Substitutions in a minibinder against a PrcB family protein

The target was a protease complex subunit PrcB family protein from Flavobterium: MKKIVLICSFLFLLMGCSSDESSEFNESAVQYSLIAQNDFSVSTTESFIESKLVIKDIKSWTTFLATINGQSQLTATFTETEIDFTKYQIIAVFDEIRHYGGYSVDITRIVENGNKIVIQVEHLKKGNIATVVTHPFHIIKMPRSNKKVIFKEIKT

The starting minibinder was: DKEEREKIYKEYMTNLKISLMYNKSLIEEIEEDPDEEVIEEFSIFLKKFSIFLKNFSRFLKSN

Here is the predicted structure of the unmutated complex.
């Protein structure tokens, strides 16, 4: 009993001593806000392509809005459509087509490190029994950054 | 049905346009910094895009 306690205390001191040296490799969580997260009901059953967009200017944003609003008033459900691209950038992820309702694509975490922005993407909702063909998406606004954006898919 | 076919065509066109926006961003990223992660992402996109184009072509040829 006494020997085990001594070993545990010694290991504690070793762990505490090494924690300060990793501060220059810190990851920082990036705050972001929701623009829209939903799916579109589609008539086709063919595979659609997963797409991951970083939108940094008004021209690209205007083109994007016109593209997704072409058949429906999808942008009417967006939290905002006027974006100050001197302060912000948009991340838009589109899942592949799903043959049931209740699927999602989810931006679950954004981190910034020394040279990158990492967008963590998951598929948290795994579908339901509704036999509708859907195309999930998630669109967010984050602070503008000159760092390279990479997407990290987490399979769950 | 003519109306349903037109709706499906517009859906294909919307997804084509979104995919082309993604393709453009991937090419620009490779031109700026051709690292392994971006090249792998582009390779995956091209494989899926090829399948999408085959399906769209089949739809266009059907009556």
């Amino acid at each position: 009993m006494k020997k085990i306690v001594l070993i545990c205390s010694f290991l504690f001191l070793l762990m505490g001593c090494s924690s300060d040296e990793s501060s220059e490799f810190n990851e920082s969580a990036v705050q972001y806000s929701l623009i829209a997260q939903n799916d579109f009901s589609v008539s086709t059953t063919e595979s659609f392509i997963e797409s991951k967009l970083v939108i940094k200017d008004i021209k690209s944003w205007t083109t994007f809005l016109a593209t997704i609003n072409g058949q429906s008033q999808l942008t009417a459900t967006f939290t905002e459509t006027e974006i100050d691209f001197t302060k912000y950038q948009i991340i838009a992820v589109f899942d592949e087509i799903r043959h049931y309702g209740g699927y999602s694509v989810d931006i679950t975490r954004i981190v910034e490190n020394g040279n990158k922005i990492v967008i963590q993407v998951e598929h948290l909702k795994k579908g339901n029994i509704a036999t509708v063909v859907t195309h999930p998406f998630h669109i967010i606004k984050m602070p503008r950054s000159n760092k390279k954006v990479i997407f990290k898919e987490i399979k769950t | 049905d003519k109306e349903e076919r037109e709706k499906i065509y517009k859906e294909y066109m919307t997804n084509l346009k979104i995919s082309l926006m993604y393709n453009k961003s991937l090419i620009e990223e490779i031109e700026e910094d051709p690292d392994e992660e971006v090249i792998e992402e582009f390779s995956i996109f091209l494989k899926k895009f090829s399948i999408f184009l085959k399906n769209f072509s089949r739809f266009l040829k059907s009556n």

All structures and binding changes described here are computational predictions, and none was observed experimentally.

1. The first design, p.Lys17Asn + p.Asp35Ser, ranked about level with the start, which remained the working design. In the binder's first helix, Asn17 rested against target Thr67 as lysine had, while loop residue Ser35 only grazed target Lys148. Neither original charge seemed essential.

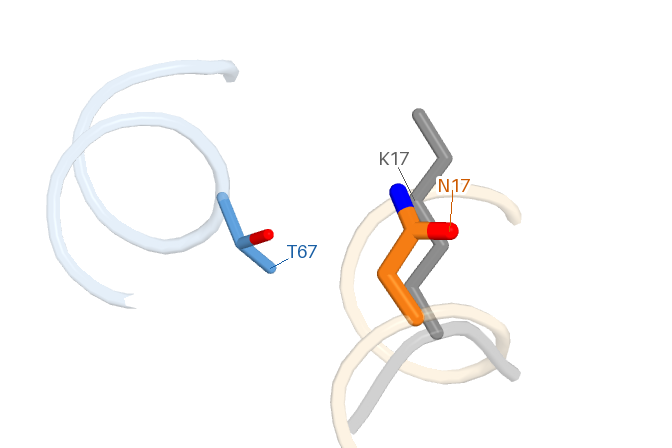
p.Lys17Asn beside target Thr67, with the old side chain gray, the new one orange and the target blue. In every panel, a dashed line is a polar contact in that particular model; only those that persist from model to model count as bonds in the text.

2. With p.Ile18Pro + p.Ser25Leu + p.Phe49Met, the design ranked far worse and could not be placed reliably. Binder Ile18 had lain against target Phe94, and binder Phe49 against target Ile49. Proline lacks the backbone NH a helix needs, making it the likeliest culprit.

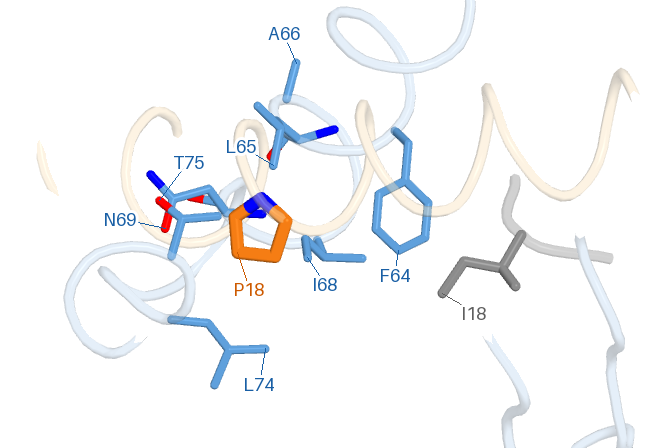
p.Ile18Pro laid onto the earlier pose, near target Phe64 and Ile68.

3. The combination p.Asn15Gln + p.Ser19Gln + p.Ser25Gln was computed to be strongly favorable and became the working design. Along the binder's first helix, Gln15 stayed against target Phe48 and added a hydrogen bond to target His135, while Gln19 reached target Ile49. Where serine had scarcely made contact, binder Gln25 packed against target Leu53 and Val54 and hydrogen-bonded to the target backbone at Lys52 and Val54. Longer side chains probably closed gaps, and an amide suits exposed strand backbone because it both donates and accepts hydrogen bonds.

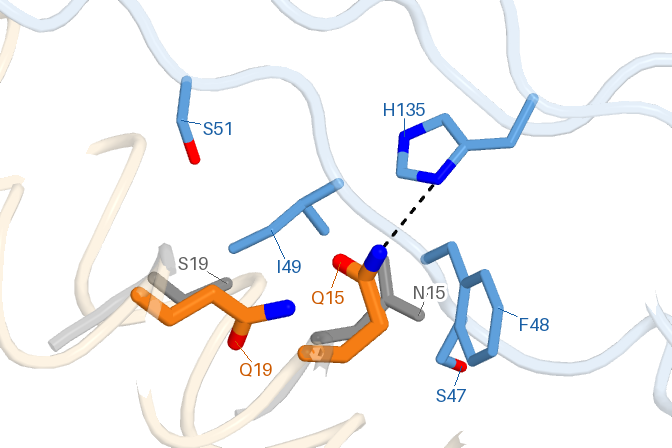
p.Asn15Gln + p.Ser19Gln with target Phe48, Ile49 and His135.

4. Next, p.Glu4Lys + p.Gln25Met + p.Asn55Gln ranked worse. Binder Met25 preserved the packing against target Leu53 and Val54 but gave up the backbone hydrogen bonds. That loss may have outweighed a new hydrogen bond from binder Gln55 to target Glu46. Binder position 4 had no lasting contact either way.

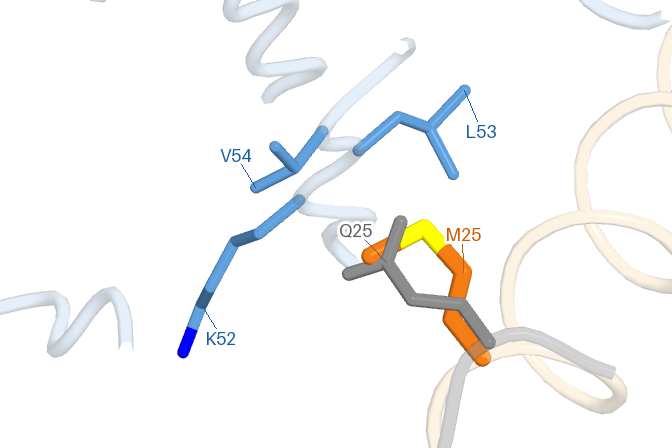
p.Gln25Met beside target Lys52, Leu53 and Val54.

5. The pair p.Lys7Arg + p.Glu11Lys was computed to be unfavorable. Glu11, in the binder's first helix, had hydrogen-bonded to the side chain and backbone of Ser43 in a target loop. Lysine bonded to target Ser41 instead, apparently a poor exchange for an acceptor at that loop. Binder position 7 was marginal throughout.

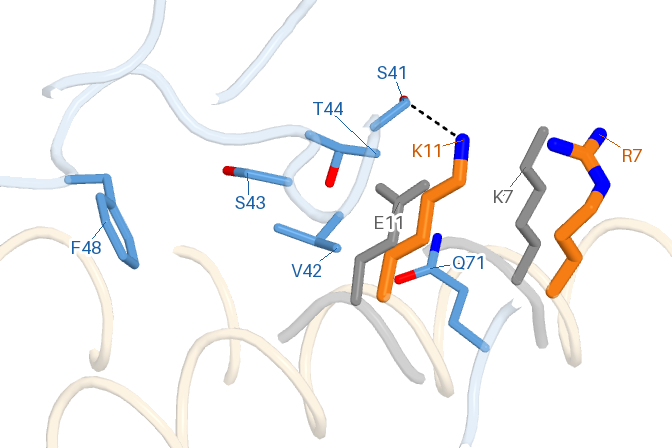
p.Lys7Arg + p.Glu11Lys near target Ser41, Val42 and Ser43.

6. The set p.Gln19Gly + p.Val38Ile + p.Asn55Lys was computed to be roughly neutral and was not kept. Lys55, in the binder's second helix, formed a salt bridge with target Glu46. This perhaps offset binder Gly19 losing touch with target Ile49 and binder Gln15 losing its bond to target His135.

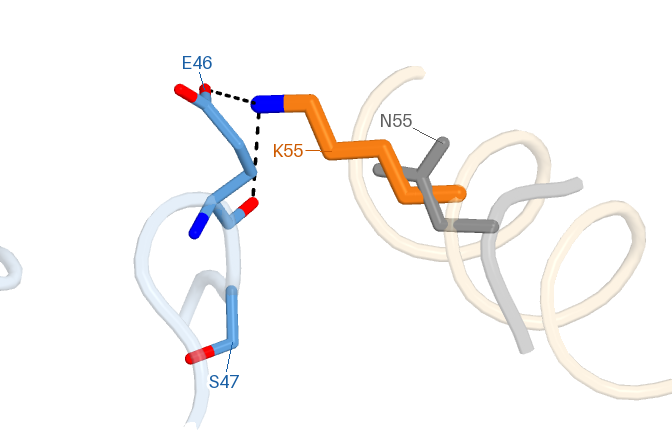
p.Asn55Lys beside target Glu46 and Ser47.

7. The design carrying p.Lys17Gly + p.Glu29Ala + p.Glu41Asp ranked better and became the working design. Binder Gly17 nearly lost contact with target Thr67, Asp41 gave up a salt bridge to target Lys52, and position 29 still had no steady partner. However, binder Thr14 gained a hydrogen bond to the backbone of target Thr67. Removing lysine may have let the helix settle differently, though no substitution was tested alone.

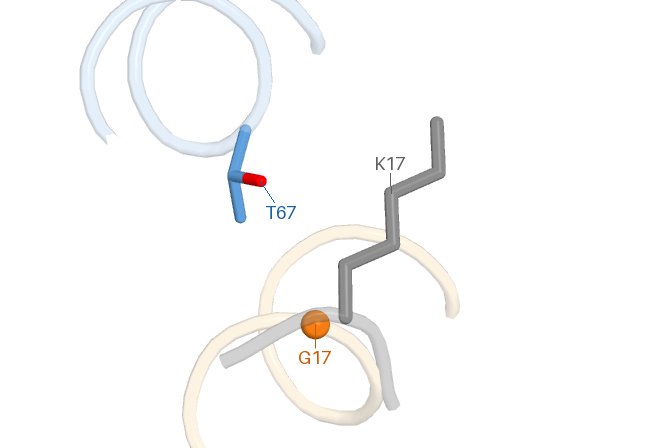
p.Lys17Gly next to target Thr67.

8. Adding p.Leu16Tyr + p.Asn23Met was computed to be favorable, and both joined the working design. Neither first-helix position engaged the target steadily before or after, so direct contacts did not explain the gain. Elsewhere, binder Gln15 now met target Ile97 and binder Tyr22 met target Ile49, suggesting an indirect adjustment.

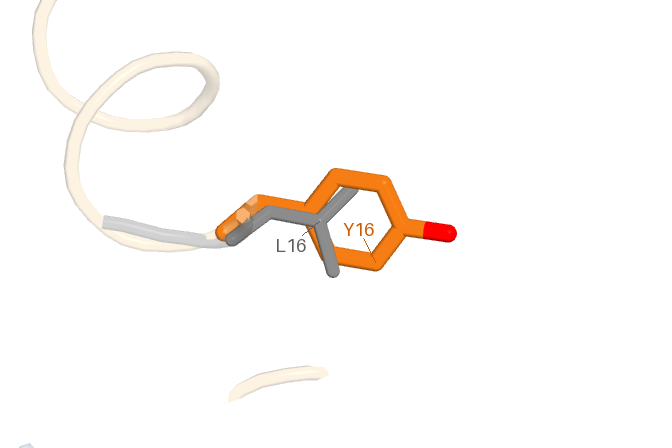
p.Leu16Tyr, with no target residue close enough to draw.

9. With p.Gln19Ala + p.Gln25Ser + p.Asn55Gln, the binder ranked far worse. Its Ala19 still contacted target Phe48, but Ser25 lost the backbone bond to target Val54 and merely brushed the strand. Binder position 55 also traded its hydrogen bond to target Glu46 for packing. Serine's short reach was a plausible cause.

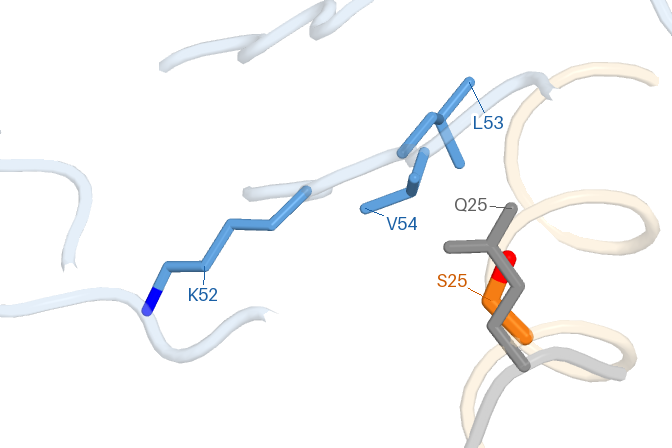
p.Gln25Ser opposite target Lys52, Leu53 and Val54.

10. The substitutions p.Ile18Val + p.Gln25Glu + p.Ile51Leu were computed to be strongly unfavorable. Each position kept its partners, so the contacts offered little explanation, although binder Tyr12 lost its hydrogen bond to target Glu46. Valine may have underfilled the space at target Phe48 and Phe94, or glutamate's charge may have been costly against target Leu53 and Val54.

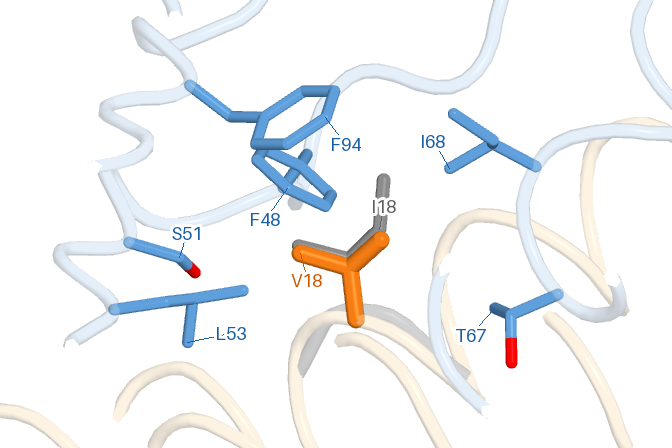
p.Ile18Val near target Phe48, Leu53 and Phe94.

11. The pair p.Tyr22Lys + p.Ile44Ala ranked far worse. Binder Tyr22 had spread across target Ile49, Ser51 and Lys52, whereas lysine touched target Leu53 and bonded to the backbone of target Lys52. In the binder's second helix, Ala44 also let go of target Ile49. Uncovering that nonpolar side chain probably cost more than the new bond returned.

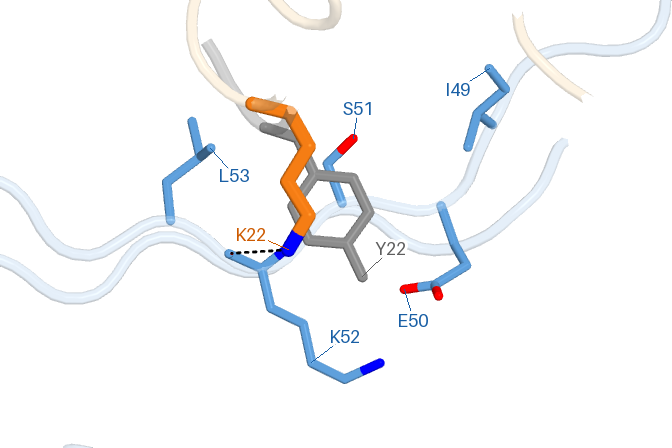
p.Tyr22Lys along target Ile49 through Leu53.

12. Then p.Tyr12Glu + p.Ile18Thr + p.Gln25Met was computed to be highly unfavorable, yielding no dependable binding arrangement. In the previous geometry, it would have placed a negative charge beside target Glu46, put a hydroxyl against target Phe48 and Phe94, and removed the amide bonding to target Val54. Any of these could have contributed.

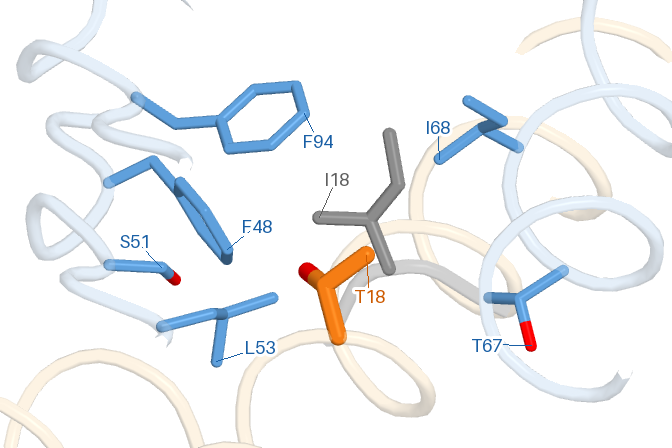
p.Ile18Thr with target Phe48, Leu53 and Phe94.

13. The design with p.Ile8Ala + p.Glu11Lys ranked far worse. Binder Ala8 replaced packing against target Ser43 with a backbone hydrogen bond. Binder Lys11 lay against target Ser41, Val42 and Gln71 but lacked glutamate's bonds to target Ser43, again suggesting that this loop needed an acceptor side chain.

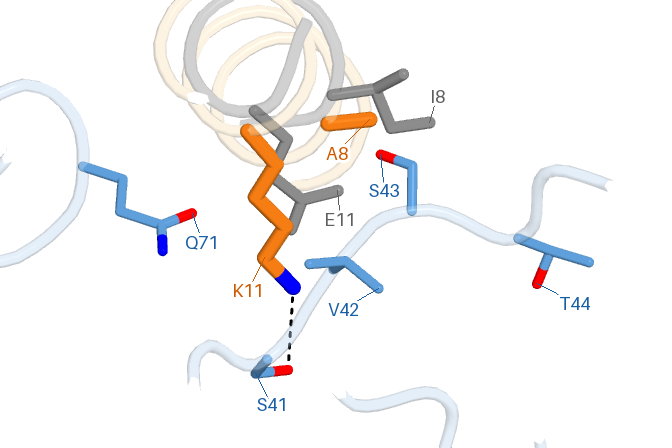
p.Ile8Ala + p.Glu11Lys near target Val42, Ser43 and Gln71.

14. Together, p.Glu11Arg + p.Tyr12Leu + p.Asp33Ile were computed to be strongly unfavorable. Binder Arg11 lost the hydrogen bonds to target Ser43, Leu12 touched target Glu46 without bonding to it, and loop residue Ile33 lost the salt bridge to target Lys148. Packing alone apparently could not replace these polar interactions.

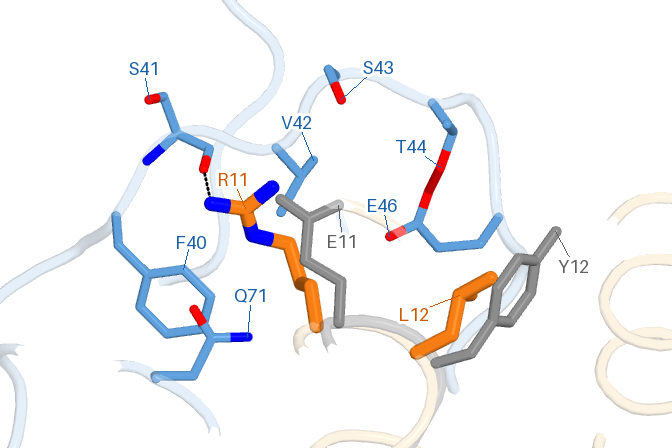
p.Glu11Arg + p.Tyr12Leu with target Phe40, Val42, Ser43 and Glu46.

15. With p.Glu4Phe + p.Tyr12Lys + p.Ile18Tyr, the design ranked far worse. Binder Phe4 gained packing against target Ser43, but Lys12 hardly engaged target Glu46 despite its opposite charge. Binder Tyr18 bonded to target His135 while leaving target Phe48. Its bulk may have shifted the helix, since binder Thr14 lost its bond to target Thr67.

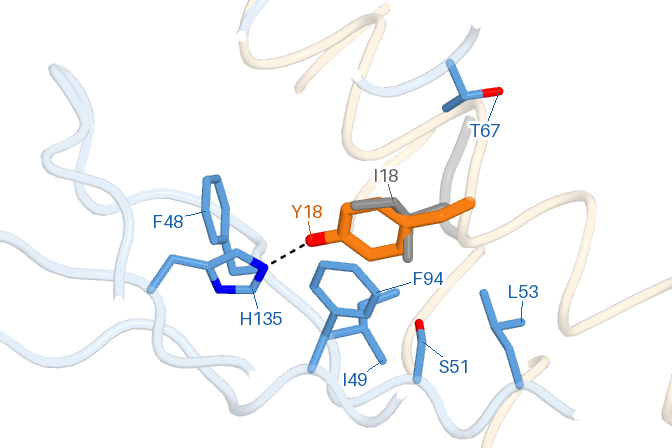
p.Ile18Tyr among target Phe48, Ser51, Phe94 and His135.

16. The pair p.Lys7Arg + p.Tyr22Glu was computed to be highly unfavorable. Binder position 7 remained peripheral. Binder Glu22, like lysine earlier, bonded to the backbone of target Lys52 but left target Ile49. Similar results with opposite charges suggested that the missing aromatic ring mattered.

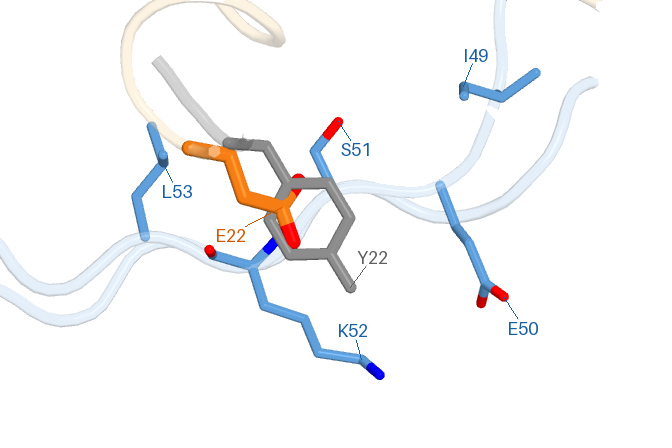
p.Tyr22Glu along target Ile49 through Leu53.

17. Next, p.Lys7Leu + p.Glu11Arg ranked far worse. Binder Leu7 only skimmed target Gln71, while Arg11 rested against target Val42 and Gln71 without bonding to target Ser43. Arginine's side chain donates hydrogen bonds, so it presumably could not take over glutamate's role.

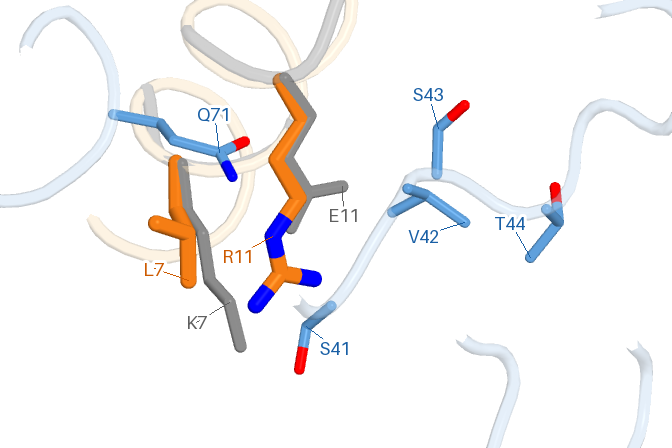
p.Lys7Leu + p.Glu11Arg near target Val42, Ser43 and Gln71.

18. The combination p.Tyr12Leu + p.Met21Glu + p.Lys48Thr was computed to be strongly unfavorable, and its placement was uncertain. Binder Met21 had nestled against target Leu53 and Phe64, probably a poor setting for a charge. The substitutions also removed binder Tyr12, which had bonded to target Glu46, and binder Lys48, which had contacted target Ser47 and Ile49.

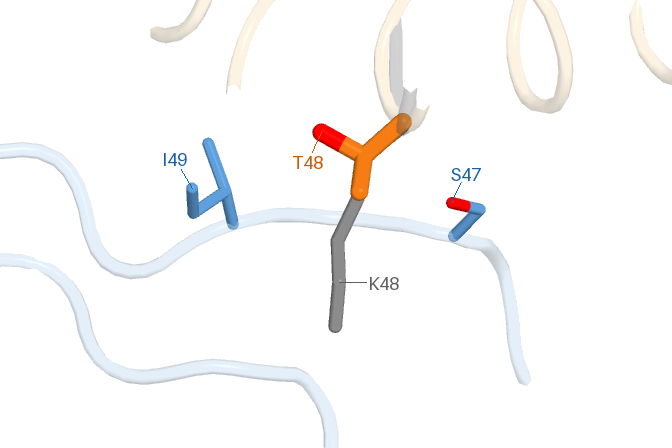
p.Lys48Thr laid onto the earlier pose, beside target Ser47 and Ile49.

The best overall was design 8, which ranked far better than the start and had a confidently predicted interface. It carried p.Asn15Gln + p.Leu16Tyr + p.Lys17Gly + p.Ser19Gln + p.Asn23Met + p.Ser25Gln + p.Glu29Ala + p.Glu41Asp.

Its sequence was: DKEEREKIYKEYMTQYGIQLMYMKQLIEAIEEDPDEEVIEDFSIFLKKFSIFLKNFSRFLKSN

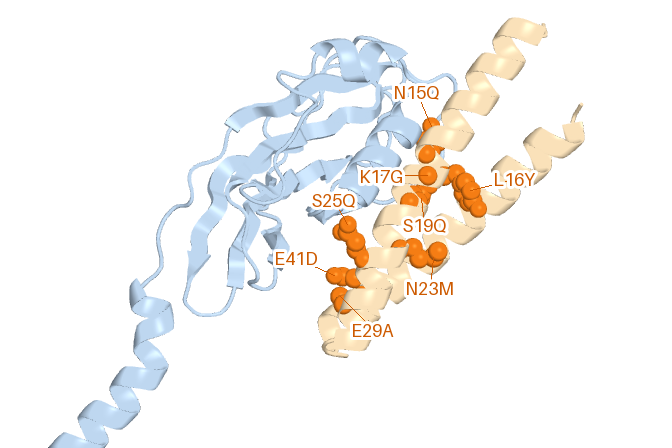
The final complex, with the target pale blue, the binder pale orange and side chains that differ from the start as orange spheres.

Because substitutions came in groups, the preferences at each position are inferences. The predictions favor a first helix with Glu11 accepting hydrogen bonds from target Ser43, Tyr12 bonding to target Glu46, and a long, neutral Gln25 reaching the backbone of target Val54. Between them, they favor well-fitted nonpolar surfaces: binder Ile18 against target Phe48 and Phe94, Met21 against target Leu53 and Phe64, and aromatic Tyr22 over target Ile49, which the second helix also covers. Binder Thr14, Gln15 and Gln19 support this face, and position 17 can be small.

The predictions argue against a positive charge at binder position 11, a charge at 21 or 22, replacing Tyr12, or losing the amide at 25. At position 18 they favor keeping isoleucine over proline or a smaller, polar or bulkier side chain.